Designing a nanobody against a CesT family chaperone

The target is a CesT family type III secretion system chaperone from a Gammaproteobacteria bacterium.

Target sequence: MRVLNFKSILSKFGQDIGIGPVSLDDRESCYLRFNQHTLVIEHIKNQELLYIYTAISEPKDVKREDYLEHLLTANHFGQGTGNAAFSFNPNTQETFLSTKISDKALEYDSFVLALEQFLFSIDKAYEFLAELHKEKTAPLHPDMHLKNPFA

The site combines helices bearing Phe13, Ile17, Glu116, Leu119 and Asp123, a strand from Leu32 to Phe34, and loops that include Asn35, Pro149 and Phe150. The binder is a nanobody of 122 residues, numbered sequentially along the chain.

Starting design: QVQLQESGGGSVQAGGSLTLSCAASGYNDNTLAIGWFRQAPGKENEGVAAISISDGSTTYADSVKGRFTISRDNAKDTVYLRMNSLKPEDTAIYYCASIIRLRRSGYNLEYWGQGTQVTVSS

All structures and binding changes here are computed, not measured in the lab. Each variant is made from the best design so far and compared with it.

Problem: Is L102E, in CDR3, predicted to make the nanobody a weaker binder?

Solution: Yes, much weaker. Binder Leu102 rests against target Phe13, Phe34 and Glu116, whereas the glutamate variant cannot be placed reliably. A negative charge probably suits neither the aromatic rings nor the neighboring acid.

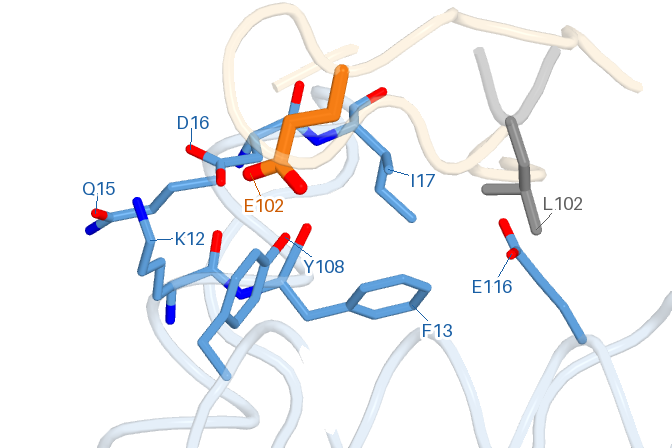
L102E overlaid on the earlier pose near target Phe13, Ile17 and Glu116, with the old side chain gray, the new one orange and target residues blue. Throughout, dashed lines are the polar contacts of just the one model drawn; the description keeps to bonds found in a majority of the models.

Problem: How does predicted binding shift, if at all, with L102N?

Solution: It shifts sharply downward, again without a dependable binding mode. Asparagine is neutral and close to leucine in size, which suggests that the target's two phenylalanines need a hydrophobic partner.

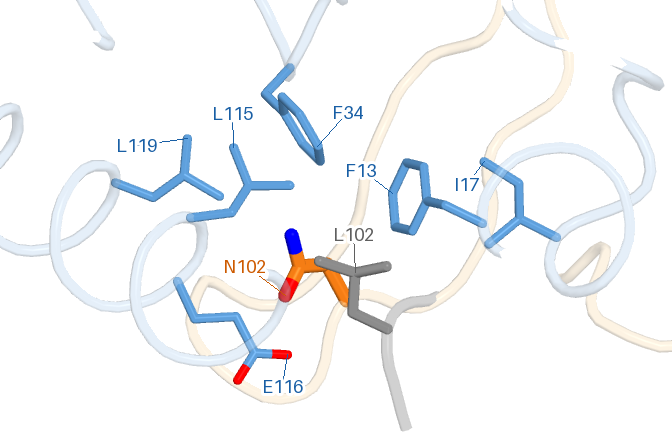
L102N overlaid on the earlier pose near target Phe13, Phe34 and Glu116.

Problem: If the CDR1 variant L32Y were built, would it be expected to beat the best design so far?

Solution: Most likely, yes. Binder Leu32 touches target Phe150, while the tyrosine lies against Pro149, and binder Tyr107 adds packing with target Asp123. Aromatic rings often sit well on proline, which may explain the gain. L32Y is carried forward.

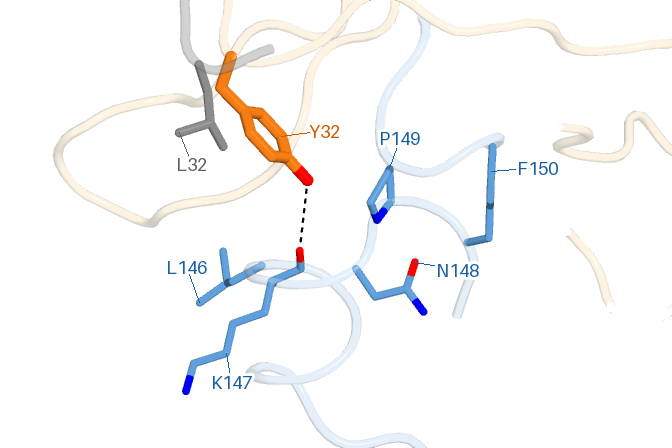
L32Y beside target Pro149 and Phe150.

Problem: Is predicted binding increased, decreased or unchanged by E110K in CDR3?

Solution: Greatly decreased. Binder Glu110 pairs backbone to backbone with target Arg33, lies along Arg33, Asn35 and Gln36, and hydrogen bonds to the backbone of the last two. The lysine variant has no trustworthy placement, plausibly because it loses those side-chain bonds and brings positive charge near the arginine.

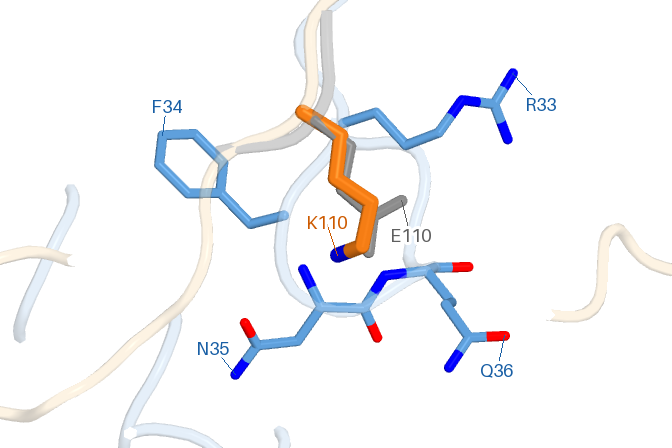
E110K overlaid on the earlier pose near target Arg33, Asn35 and Gln36.

Problem: Does E110D hurt or help predicted binding?

Solution: It hurts badly, leaving the complex uncertain. Aspartate keeps the charge but is one carbon shorter, so reaching the backbone of target Asn35 and Gln36 probably matters too.

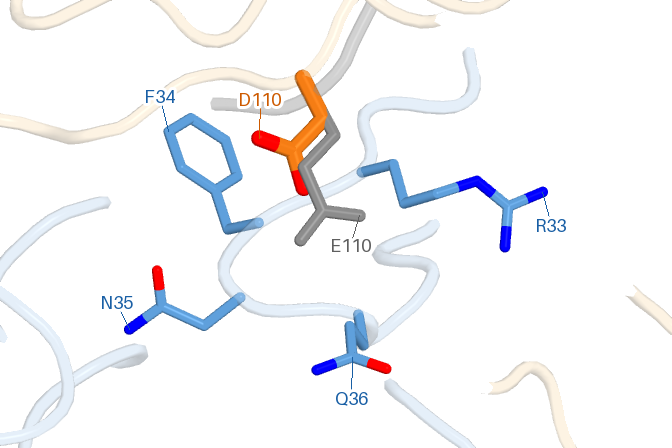
E110D overlaid on the earlier pose near target Arg33, Asn35 and Gln36.

Problem: Does S105L, in CDR3, do anything to predicted binding?

Solution: Yes, it weakens it. Binder Ser105 hydrogen bonds to target Glu116. Leucine still touches Glu116 and reaches Phe34, but cannot make that bond, and neighboring contacts rearrange. The added packing apparently does not replace the hydroxyl.

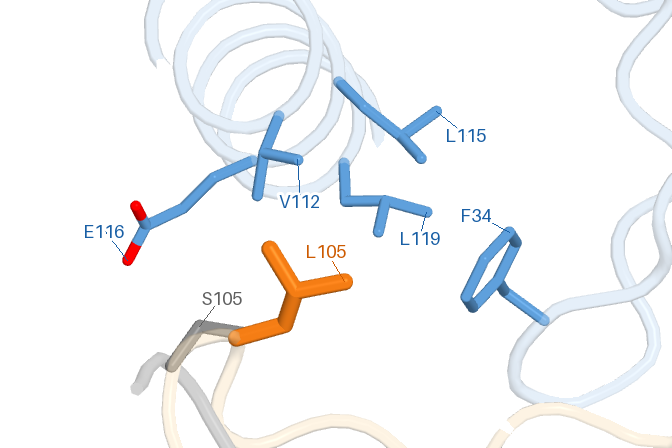
S105L beside target Phe34 and Glu116.

Problem: Is Y107D, in CDR3, expected to give a weaker binder?

Solution: Yes, a far weaker one. Binder Tyr107 covers target Leu119, Phe120 and Asp123 and hydrogen bonds to Asp123. With aspartate, no reliable arrangement emerges. Losing the ring and setting one acid near another are both likely costs.

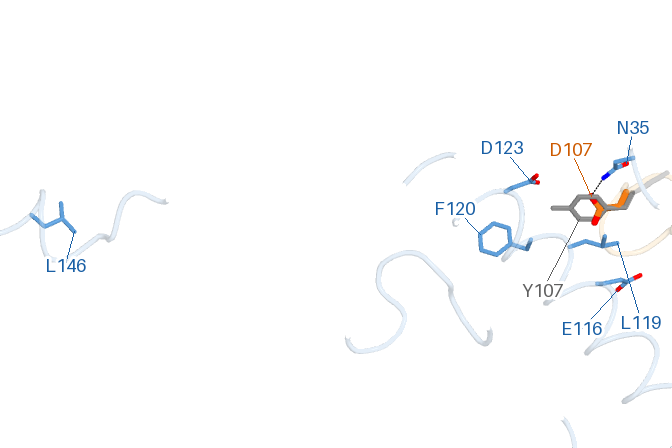
Y107D among target Leu119, Phe120 and Asp123.

Problem: Which way, if any, does N28H in CDR1 move predicted binding?

Solution: Downward. Binder Asn28 only grazes target Asp16, Ile17 and Gly18, and histidine makes no lasting contact. Such faint contacts do little to explain the loss.

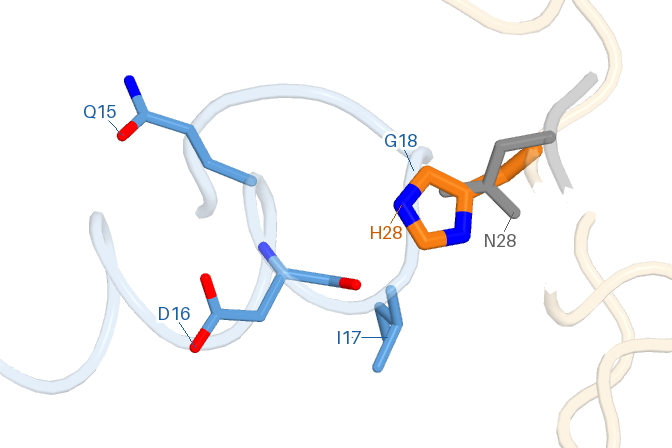
N28H near target Asp16, Ile17 and Gly18.

Problem: Would I100L, in CDR3, be predicted to outdo the best design so far?

Solution: Most likely, yes. Binder Ile100 touches only target Ile17, while leucine spreads across Ile17, Gly18 and Ile19. Binder Asn28 and Asn30 also gain hydrogen bonds to the Ile17 backbone, though binder Tyr107 loses its packing with target Asp123. Branching farther from the backbone seems to fit this surface better. I100L joins L32Y.

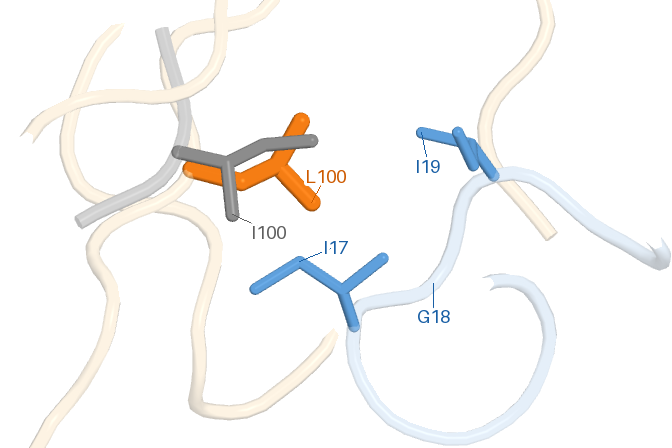
I100L beside target Ile17, Gly18 and Ile19.

Problem: Does R103K/S105L, both in CDR3, increase predicted binding, decrease it or leave it unchanged?

Solution: It decreases it greatly. Neither arginine nor lysine at binder position 103 holds a steady target contact. Leu105 again gives up the hydrogen bond to target Glu116, while binder Asn30 and Leu100 lose packing against target Ile17. This variant alone cannot divide the blame.

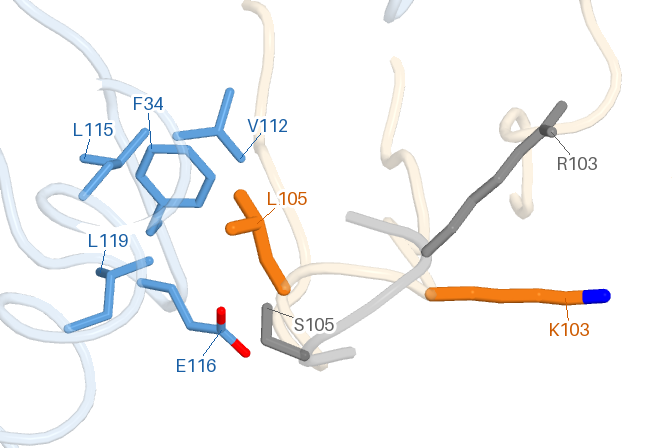
R103K/S105L with target Phe34, Glu116 and Leu119.

Problem: Is N30D/A50V, in CDR1 and CDR2, expected to hurt or help binding?

Solution: It hurts severely. Binder Asn30 hydrogen bonds to the backbone of target Asp16 and Ile17, and binder Ala50 touches target Phe150. The variant cannot be positioned with confidence. Aspartate lacks the amide hydrogen bond donor and valine may crowd Phe150, but neither mutation is tested alone.

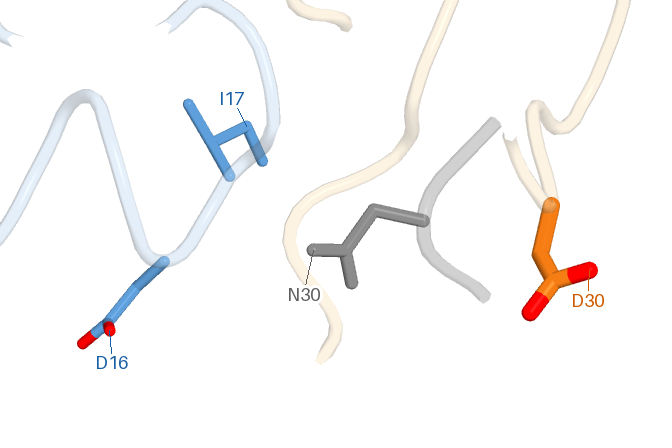
N30D overlaid on the earlier pose near target Asp16 and Ile17.

Problem: Does T59W/Y107F, in CDR2 and CDR3, change predicted binding at all?

Solution: Yes, it weakens it. Tryptophan adds target Pro149 to the Phe150 contact of binder Thr59. Phenylalanine at 107 lies against target Leu119 and Phe120 but loses the tyrosine's hydrogen bonds to Asp123 and the Phe120 backbone. The missing hydroxyl is a plausible cause, although the tryptophan could contribute.

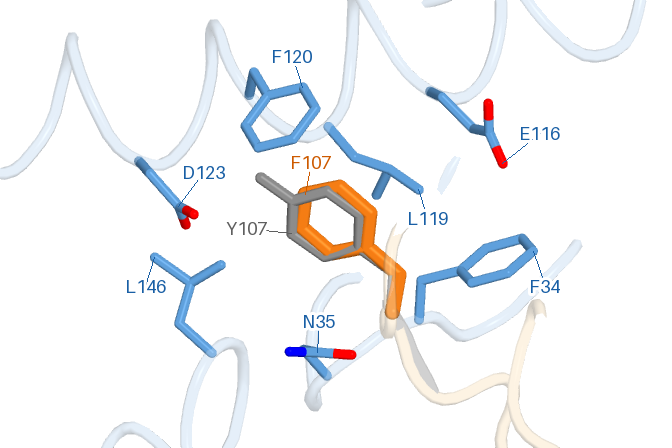
Y107F among target Leu119, Phe120 and Asp123.

Problem: With Leu100 now in the binder, is S105L alone predicted to weaken binding?

Solution: Yes, greatly. The hydrogen bond to target Glu116 goes, as does packing from binder Asn30 and Leu100 onto target Ile17. S105L is thus enough to cause a large drop without R103K, perhaps because it also disturbs how the loops sit.

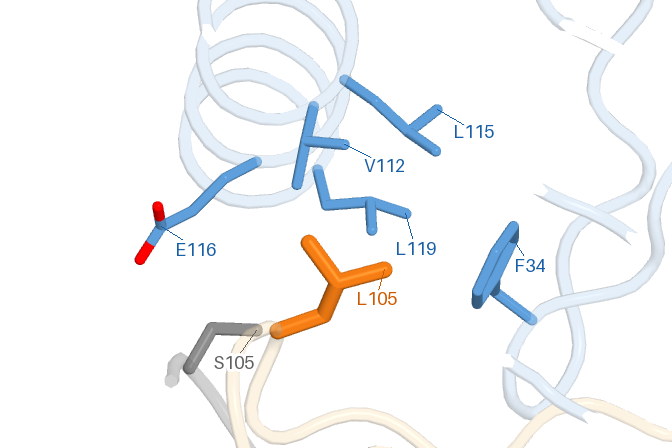
S105L near target Phe34, Glu116 and Leu119.

Problem: How, if at all, does predicted binding shift with R103K/N108Y in CDR3?

Solution: It shifts upward. Binder position 103 still has no lasting contact. Tyr108 keeps the backbone hydrogen bonds that Asn108 makes with target Asn35, adds packing against Asn35, Leu146 and Pro149, and hydrogen bonds to the backbone of Leu146 and Lys147. Binder Asn45 also meets target Arg33. The contacts point to the tyrosine, but no variant isolates it. Both mutations are carried forward.

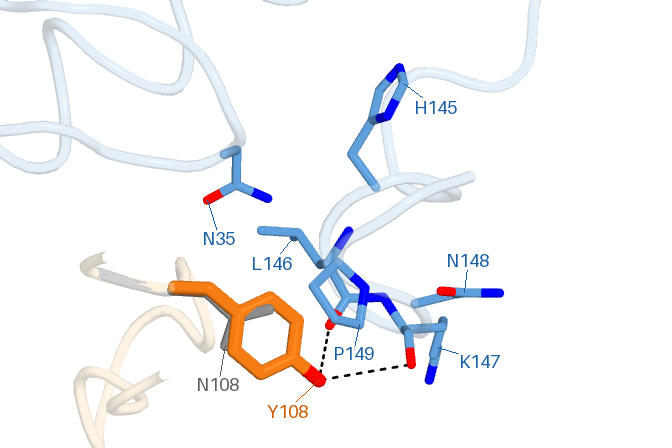
N108Y among target Asn35, Leu146, Lys147 and Pro149.

Problem: Would N30A/Y108H be expected to beat the best design so far?

Solution: Probably not; it would fall far short. Binder Ala30 still touches target Ile17 but loses the asparagine's hydrogen bonds. Binder His108 keeps much of the tyrosine's role, yet drops the packing with target Asn35 and the bond to Lys147. The salt bridge between binder Glu110 and target Arg33 also disappears. Either mutation, or both, could be responsible.

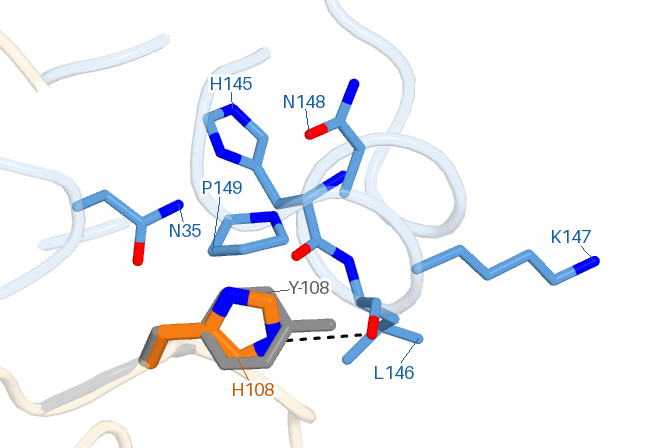
Y108H among target Asn35, Leu146, Lys147 and Pro149.

Problem: Is the predicted effect of S105R an increase, a decrease or no change?

Solution: A decrease. Arginine could in principle pair with target Glu116, but it finds no steady partner, and binder Glu110 loses its salt bridge to target Arg33. Together with the leucine results, this suggests that position 105 needs a small hydrogen bond donor.

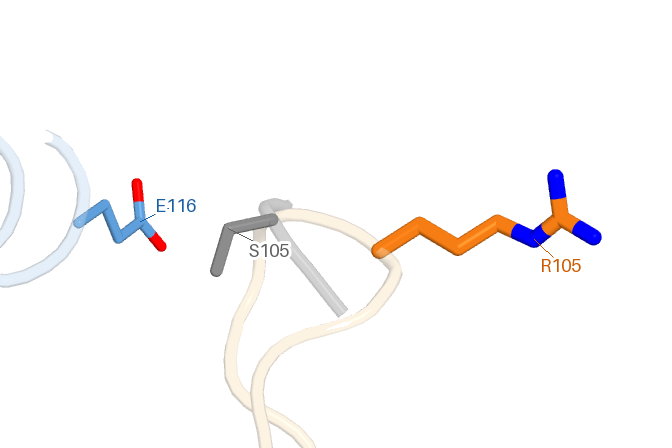
S105R near target Glu116.

Problem: Does T59V/L109I, in CDR2 and CDR3, help or hurt predicted binding?

Solution: It hurts a great deal. Binder Thr59 touches target Phe150, and binder Leu109 nestles among target Ile17, Ile19, Leu32 and Phe34. The variant yields no dependable complex. Isoleucine's different branching may misfit that cluster, but the effect of the valine cannot be separated.

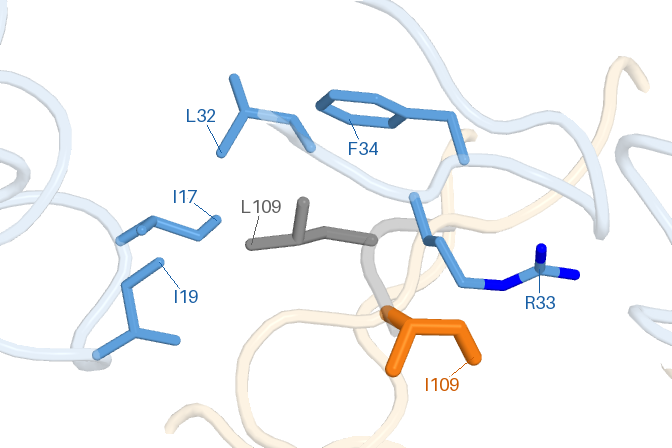
L109I overlaid on the earlier pose near target Ile17, Ile19, Leu32 and Phe34.

The best design overall carries L32Y/I100L/R103K/N108Y. It is predicted to bind far better than the starting design, with a confidently modelled interface.

Final design: QVQLQESGGGSVQAGGSLTLSCAASGYNDNTYAIGWFRQAPGKENEGVAAISISDGSTTYADSVKGRFTISRDNAKDTVYLRMNSLKPEDTAIYYCASILRLKRSGYYLEYWGQGTQVTVSS

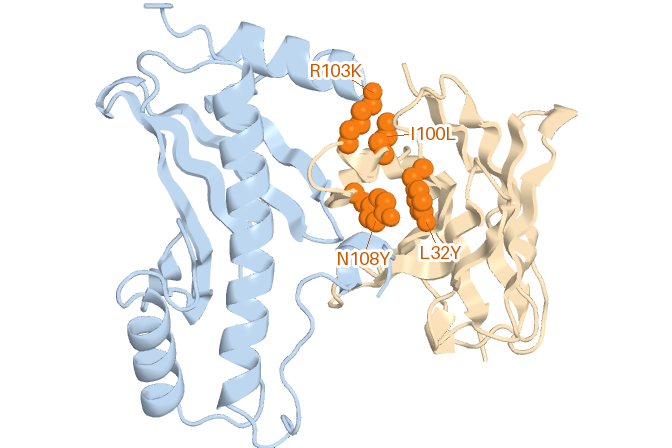
The whole final complex, with the target pale blue, the binder pale orange and side chains that differ from the start as orange spheres.

The predictions favor an interface carried mainly by CDR3. Leucines at binder positions 100, 102 and 109 cover the hydrophobic surface formed by target Phe13, Ile17, Ile19 and Phe34. Around them, binder Ser105 bonds to target Glu116, binder Tyr107 offers a ring to target Leu119 and a hydroxyl to Asp123, and binder Glu110 has the charge and length to engage target Arg33 and Gln36. Tyrosines at binder positions 32 and 108 meet target Pro149, while asparagines at 28 and 30 bond to the target backbone at Ile17. The evidence for positions 30, 108 and 109, and for the hydroxyl at 107, comes only from paired mutations.

The predictions disfavor polar residues at binder position 102, bulky ones at 105, aspartate at 107, histidine at 28, and a shorter or positive side chain at 110. Extra packing appears to pay off when existing hydrogen bonds survive.